Researcher: The target is a y4mF-family transcriptional regulator from Pseudomonadaceae, possibly just one domain of it, and the binder is an antibody Fv.

Target sequence: MTPEQCAAARALLRWDQATLAEHAGVTRQTISSFERGARTLHPASHDGVEAAFIAAGVEFVENRGVILAKEEE

Starting design: VH: QVQLQQPGAELVKPGASVKLSCKASGYTFTDRNMHWVKQRPGHGLEWIGEIDPEYGETNYNEKIQKKATLTADKSSSTAFMQLSSLTSEDSAVYYCARSYPKNLIYVWGAGTTVTVSS VL: DILLTQSPAILSVSPGERVSFSCRASQSVGAFLHWYQQRTNGSPRLLIKYAKFSVSGIPSRFSGSGSGTDFTLSINSVESEDIANYYCQQNRQLPYTFGSGTKLEIK

In silico complex, binder last:
Amino acid sequence: MTPEQCAAARALLRWDQATLAEHAGVTRQTISSFERGARTLHPASHDGVEAAFIAAGVEFVENRGVILAKEEE
Amino acid sequence: QVQLQQPGAELVKPGASVKLSCKASGYTFTDRNMHWVKQRPGHGLEWIGEIDPEYGETNYNEKIQKKATLTADKSSSTAFMQLSSLTSEDSAVYYCARSYPKNLIYVWGAGTTVTVSS
Amino acid sequence: DILLTQSPAILSVSPGERVSFSCRASQSVGAFLHWYQQRTNGSPRLLIKYAKFSVSGIPSRFSGSGSGTDFTLSINSVESEDIANYYCQQNRQLPYTFGSGTKLEIK
């Protein structure tokens, strides 16, 4: 997951950085620093952020895109 | 509603093959992966593999890849698992389970009980 | 392969008690750990996804916590319908693996 994918996934879900941080179990500053490209995420934080997005229905496409999965029928 | 229909039982002889079916309804069959899981008494749950029914792409558990071949038929919305060279160790309940979206095993069939006996 | 070890094998509690199920991974699975319930003669049912997230249709008394290698499923007030086996499962890497299971019994 790239910083750009993280920001795009948040936009798809209409989440601000604080909301993502809460779901991912990290600080808002951690999300902000990652999205600006100022810092990388530690593996545990990266996994937590990805898991929060995937649980909400986001799919990551390689390193270039994000999609919101079709809702459960 | 989402349903995965499996036959209740299959009785087969050692050395034979069996093709287990899993008919999906209530969703677009090609939008989700189908997973297969084995359950033997006393051995818990064992992931066999998965198939992407849109493209036919598969992932297998290496320990049991020699036994199982996963296929999908888009026109009938049916996933299949063929088990070959059956032994008593293959006697188990076999579940199909639909993912959400691709990697989370979510909706399960009722399972097919396979009994391998002479 | 990632080994998931569940302890204890059997939990026996009274109705209304809080109960916790443990799952330990042989290497980190991050948050990619899920919990299933299987009643006698039933199919598994997803209870908690990605360590802590709720699943539609699952009673709110079920919750999950943990990350990395140590995970907990909790029921804050056990009901008789909760008699079942409980399994953890990881999808962090192939092959996906299940835990050994914990049986919940009600006194």

How does it sit?

Modeller: Every structure and binding outcome here is computed, not measured. Numbering is sequential along each chain; antibody residues are marked heavy or light, and unmarked ones are the target's.

The light chain covers a helical patch. Light F32, Y50 and F53 lie across H23, D47, A51, A52, I54 and A55, light R92 forms a salt bridge with D47, and light K49 and K52 hydrogen-bond to the backbones of A55 and H23. The heavy chain holds the charged tail: heavy D31 and R32 engage K70, and heavy R98 and Y100 meet E72. Heavy P101 rests on E59 in a strand.

Researcher: Could heavy Y27K with light F53Y weaken the predicted interaction?

Modeller: Yes, it likely does. Heavy K27 gains a salt bridge with E73, and heavy R32 one with E72. Light Y53 keeps its packing on H23, A52 and A55 and adds a hydrogen bond to the H23 backbone. These gains don't explain the decline. The starting design remains the reference, our best so far.

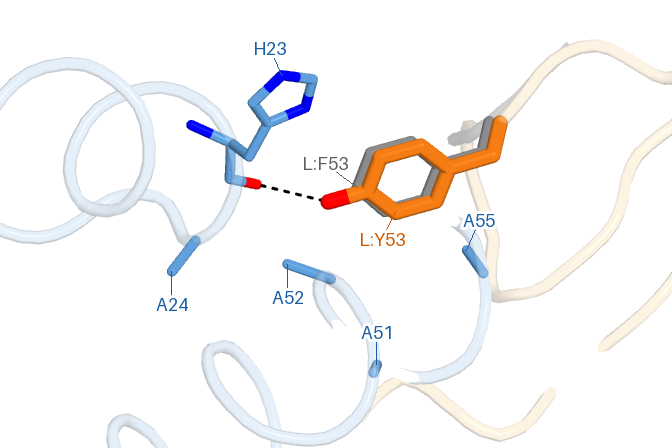
Light F53Y near H23, A52 and A55, with the old side chain gray, the new one orange and target residues blue. Dashes in these pictures mark polar contacts in a single prediction; the text goes by what most predictions agree on, which may be fewer bonds.

Researcher: Does heavy G26S with light Y50E push predicted affinity up or down?

Modeller: Far down, with no dependable pose. Heavy G26 has no steady contact, but light Y50 covers A51, I54 and A55. Burying a carboxylate against those nonpolar side chains is plausibly costly.

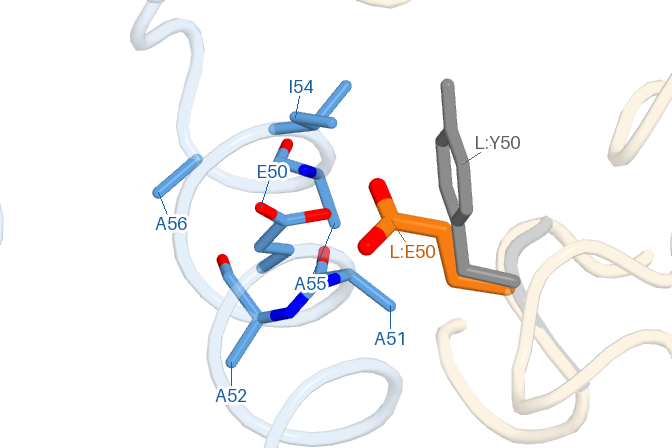
Light Y50E near A51, I54 and A55, with the variant overlaid on the earlier design's pose.

Researcher: True or false: with heavy G26D and light F53R, predicted binding falls below the reference.

Modeller: True, by a wide margin, and the pose becomes uncertain. Arginine replaces the ring against H23, A52 and A55, while aspartate adds negative charge near the acidic tail. Either could hurt.

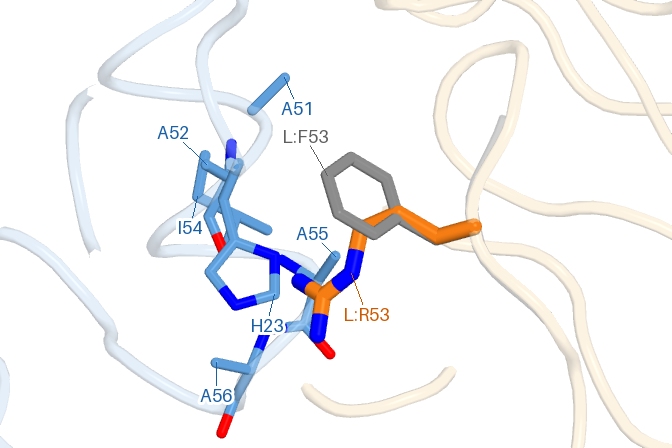
Light F53R near H23, A52 and A55, superimposed on the earlier design's pose.

Researcher: Could heavy R98Q with light G30S weaken the interaction?

Modeller: Yes, severely, in a prediction that cannot place the antibody reliably. Glutamine lacks the charge for heavy R98's salt bridge with E72. Light G30 only grazes D47, though serine could disturb its loop, CDR-L1.

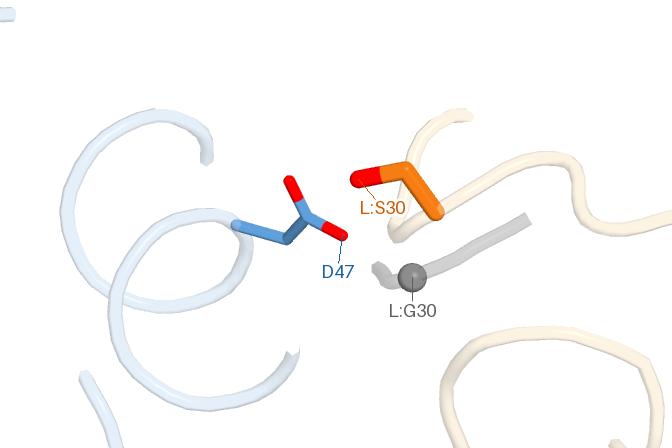
Light G30S beside D47.

Researcher: Which way does heavy Y106L with light G30E move affinity?

Modeller: Sharply down in the prediction, with no clear pose. Heavy Y106 has no steady target contact here. Light E30 would bring an acid close to D47, so repulsion is possible, although neutral serine there also came in a much weaker variant.

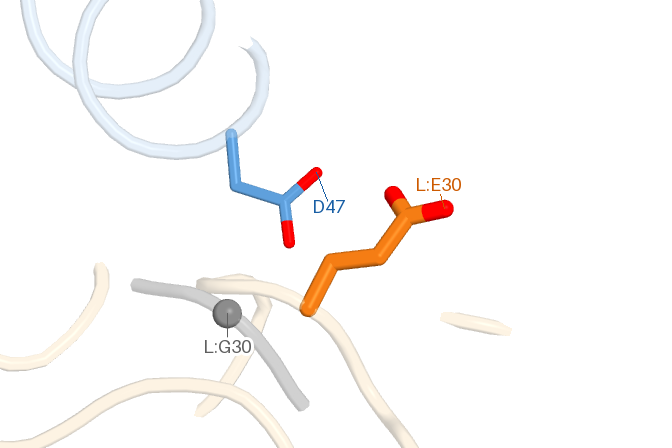
Light G30E beside D47.

Researcher: True or false: light A31L/Y50W is expected to bind less well than the reference.

Modeller: True, much less well, and its placement is unresolved. Light A31 only brushes D47 and A51, while light Y50 already fits against A51, I54 and A55. Enlarging both may crowd the helix.

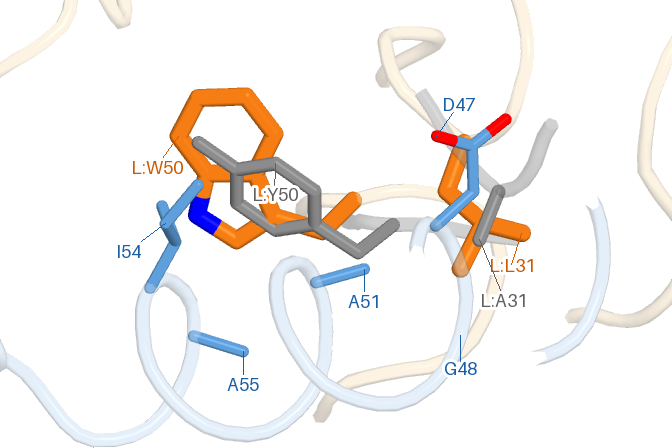
Light A31L/Y50W near D47, A51, I54 and A55.

Researcher: Could heavy G26T/R98V weaken binding?

Modeller: Yes, it is predicted to, though a pose survives. Heavy V98 loses the E72 salt bridge, and heavy P101 leaves E59. Heavy T26 just reaches E73, and heavy Y100 gains packing and a backbone hydrogen bond at K70, apparently too little to compensate. The starting design is still the reference.

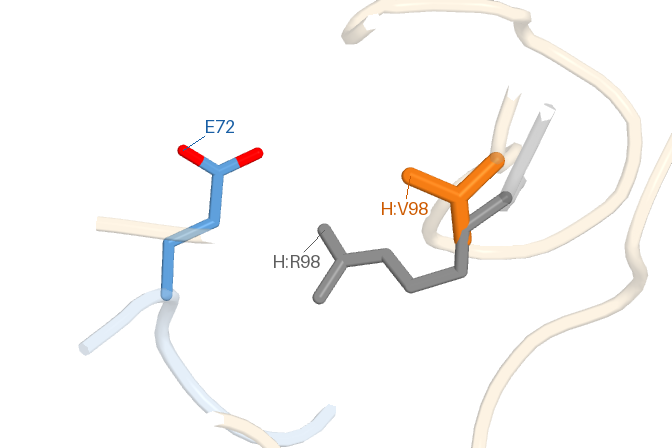
Heavy R98V beside E72.

Researcher: I'd welcome your opinion on whether heavy R98K with light Y50F pushes affinity up or down.

Modeller: Up, as modelled, so this becomes the reference. In CDR-H3, heavy K98 keeps the E72 salt bridge and also packs against that residue. Heavy R32 now pairs with E72, heavy Y27 leans on it, and heavy Y100 hydrogen-bonds to the A69 backbone, although heavy D31 loses its K70 salt bridge. Light F50 still covers A51, I54 and A55, suggesting the hydroxyl is dispensable on that nonpolar surface. Neither mutation can be credited alone.

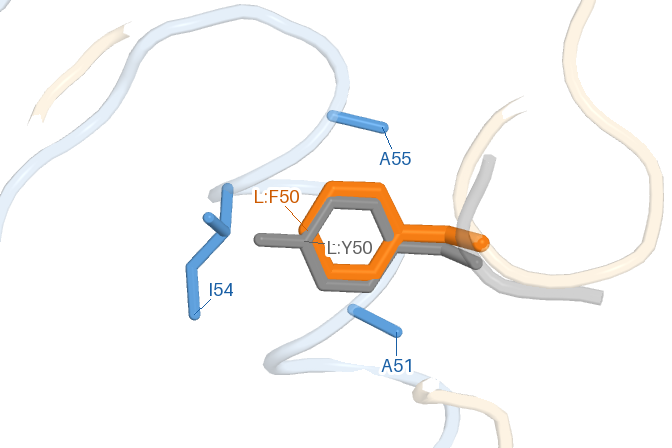
Light Y50F against A51, I54 and A55.

Researcher: True or false: heavy Y100I with light F53I lowers predicted binding.

Modeller: True, steeply, and no trustworthy pose emerges. Heavy Y100 spreads over G57, A69, K70 and E71, and light F53 over H23, A52 and A55. Isoleucine is hydrophobic but probably cannot reproduce those broad, flat contacts.

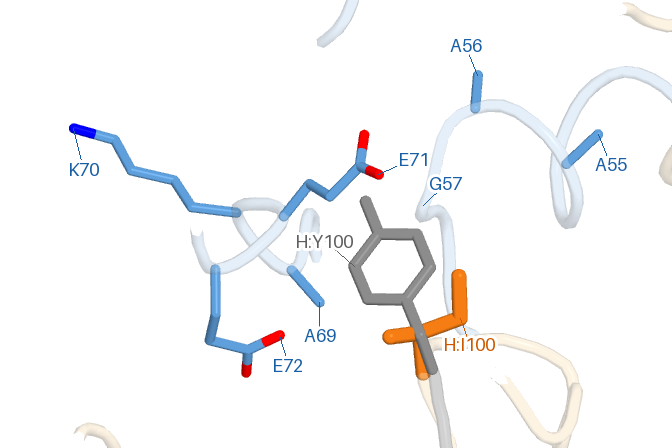
Heavy Y100I near G57 and A69 to E71, laid onto the earlier design's pose.

Researcher: Could heavy R32Y/Y100E weaken the interaction?

Modeller: Yes, a large loss is predicted, with the pose in doubt. Heavy R32 in CDR-H1 holds the K70 backbone and pairs with E72. The variant removes that positive charge and swaps a ring for an acid beside E71, which should suit the tail poorly.

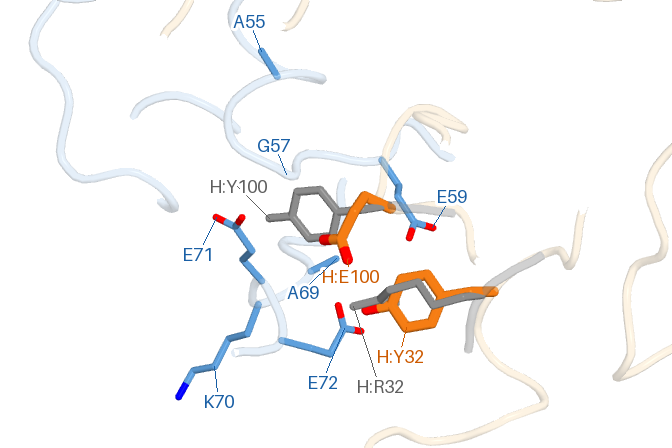
Heavy R32Y/Y100E near K70, E71 and E72, overlaid on the earlier design's pose.

Researcher: Does heavy Y27H/R32Q send predicted affinity up or down?

Modeller: Far down, without a settled pose. Histidine offers a smaller ring where heavy Y27 meets E72. Glutamine could still hydrogen-bond but cannot replace heavy R32's salt bridge, again suggesting that charge matters.

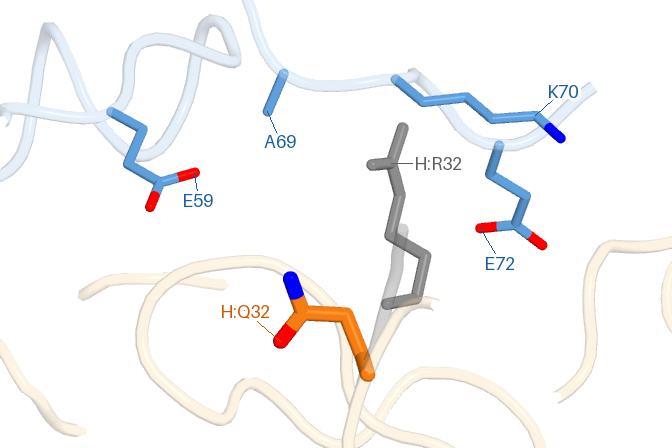
Heavy R32Q near K70 and E72.

Researcher: True or false: with light K52D/F53V, the modelled binder falls short of the reference.

Modeller: True, far short, and it cannot be placed with confidence. Both CDR-L2 residues touch H23. Aspartate cannot donate the lysine side chain's hydrogen bond to a backbone carbonyl, and valine probably reaches too little of A52 and A55.

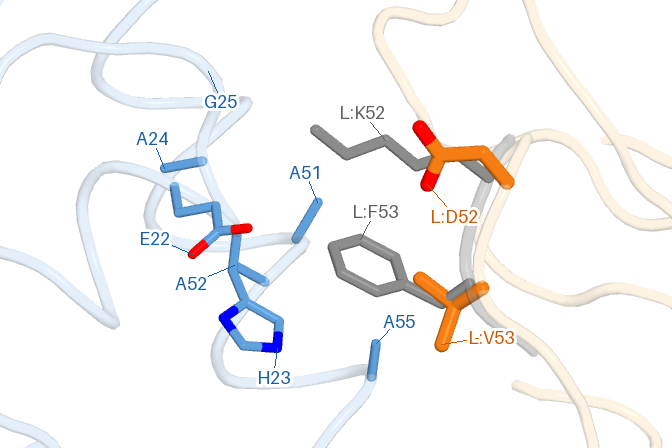
Light K52D/F53V near H23, A52 and A55.

Researcher: Could heavy G26A/Y100P weaken binding?

Modeller: Yes, greatly, according to the prediction, which offers no firm pose. Heavy G26 merely skims E72. Proline removes heavy Y100's aromatic ring and constrains the loop, which may undo both the packing and the hydrogen bond to A69.

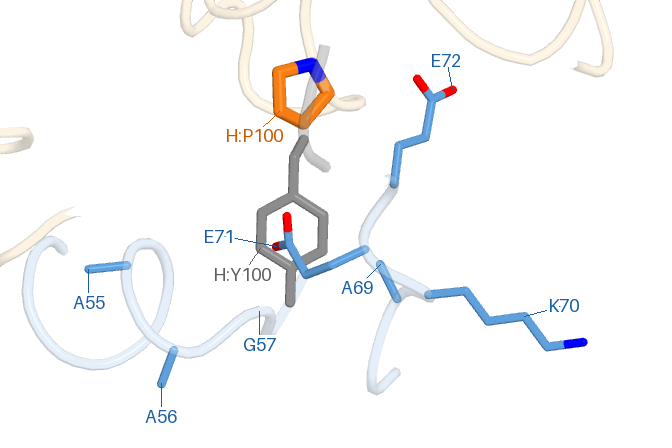
Heavy Y100P near G57, A69, K70 and E71.

Researcher: Is predicted affinity higher or lower with heavy K98R/Y100R?

Modeller: Much lower, and the pose is unreliable. Arginine at heavy 98 pairs with E72 in the starting design, so suspicion falls more on heavy R100. Even beside an acidic tail, positive charge seems no substitute for a ring there.

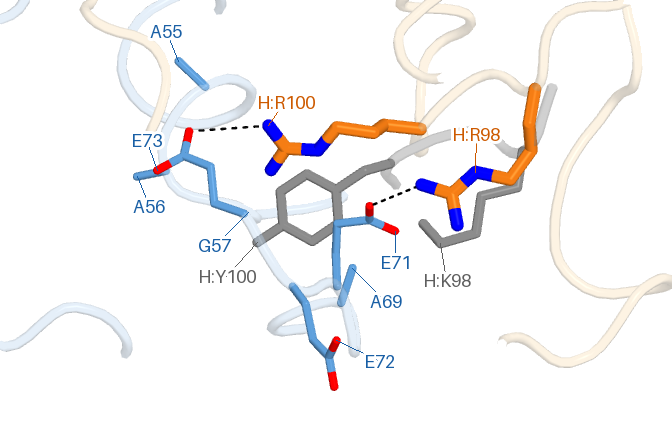
Heavy K98R/Y100R near A69, E71 and E72.

Researcher: True or false: heavy Y106N with light R92Y is expected to bind less well.

Modeller: True, so the reference stands. Light Y92 gives up the D47 salt bridge in CDR-L3 and finds no steady replacement. In the reference, heavy Y106 packs on E71 and hydrogen-bonds to it; heavy N106 bonds to E72 instead. Heavy V2, Y27 and K98 lose their E72 packing, despite new contacts from heavy Y100 to E72 and heavy P101 to I54.

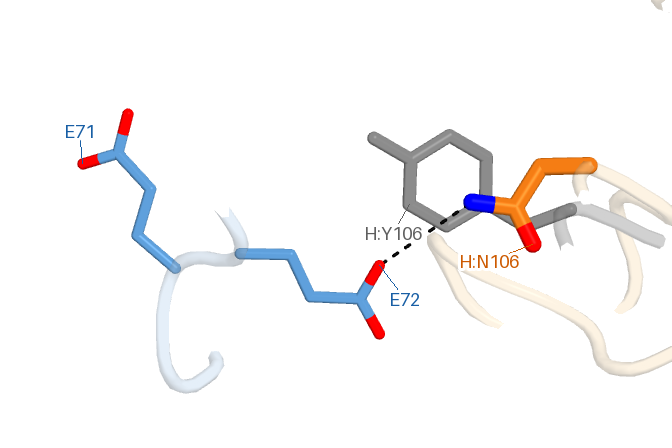
Heavy Y106N beside E71 and E72.

Researcher: Could heavy Y100W with light A31Y weaken the interaction?

Modeller: Unlikely; it should strengthen it, making this the new reference. Heavy W100 keeps the A69 backbone hydrogen bond and lies on G57, K70 and E71. Light Y31 covers D47, G48 and A51, where alanine hardly reached. Light S56 gains a hydrogen bond to E71, light F53 reaches A51, and heavy P101 shifts from E59 and A69 to A55, while heavy K98 loses its E72 packing.

Broad rings may suit surfaces with exposed glycines. Room for light Y31 also suggests that bulk at that position alone doesn't explain the light A31L/Y50W result.

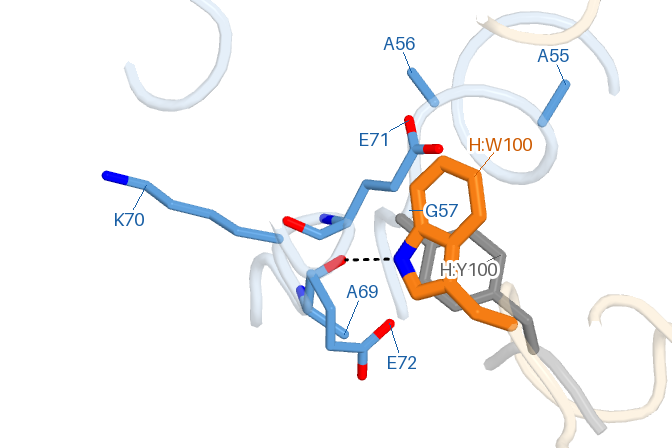
Heavy Y100W near G57, A69, K70 and E71.

Researcher: Does heavy Y106N with light F32W push affinity up or down?

Modeller: Up, the prediction says, and both mutations join the reference. Light F32 by now scarcely meets I54, whereas light W32 packs on D47 and A51. Heavy N106 gives up the E71 contacts and only brushes E72. Heavy K98 regains its E72 packing, and light F53 leaves A51. Since heavy Y106N also appears in a weaker variant, the larger ring is the likelier contributor, though the backgrounds differ.

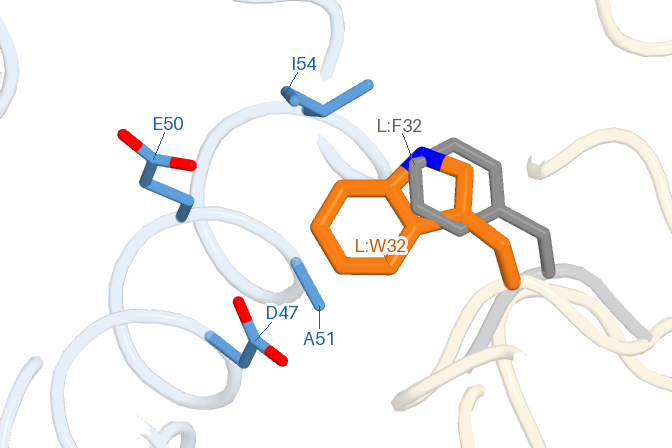
Light F32W near D47, A51 and I54.

Researcher: True or false: heavy K102R with light F53L reduces predicted binding.

Modeller: True, drastically, leaving no convincing pose. Heavy K102 rests against E59, and arginine keeps its charge but changes its shape. Leucine removes the ring over H23, A52 and A55, perhaps the greater loss. The reference is unchanged.

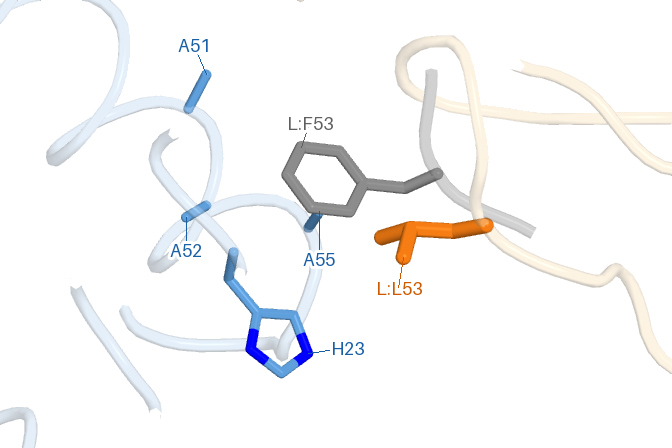
Light F53L near H23, A52 and A55.

Researcher: Which design comes out best?

Modeller: The one carrying heavy R98K/Y100W/Y106N and light A31Y/F32W/Y50F. It has a confidently modelled interface and is predicted to bind far better than the start.

Final design: VH: QVQLQQPGAELVKPGASVKLSCKASGYTFTDRNMHWVKQRPGHGLEWIGEIDPEYGETNYNEKIQKKATLTADKSSSTAFMQLSSLTSEDSAVYYCAKSWPKNLINVWGAGTTVTVSS VL: DILLTQSPAILSVSPGERVSFSCRASQSVGYWLHWYQQRTNGSPRLLIKFAKFSVSGIPSRFSGSGSGTDFTLSINSVESEDIANYYCQQNRQLPYTFGSGTKLEIK

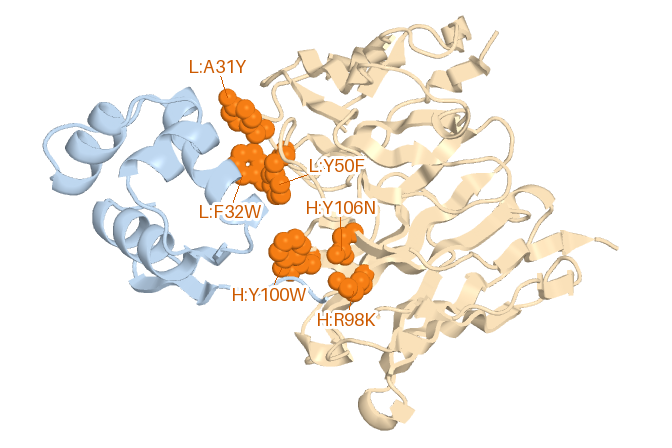
The whole final complex, with the target pale blue, the binder pale orange and side chains that differ from the start as orange spheres.

Researcher: What does this target want from a binder?

Modeller: The predictions favor aromatic cover over the helical patch: tyrosine at light 31 and tryptophan at light 32 around D47 and A51, and phenylalanines at light 50 and 53 across A51, A52, I54, A55 and H23. Around them, they favor keeping light R92 for D47 and light K49 and K52 for backbone hydrogen bonds.

At the tail, they favor positive charges at heavy 32 and 98 for E72, with heavy Y27 alongside. Heavy 100 suits a large aromatic spanning G57 and A69 to E71, beside heavy P101 on I54 and A55.

They disfavor losing those charges, trading the rings at light 50, light 53 or heavy 100 for aliphatic or charged side chains, and adding acids near D47 or the tail. Bigger isn't always better, as the variant with light W50 suggests, and no variant replacing heavy G26 or light G30 improves. Because every mutation comes paired, these preferences remain inferences.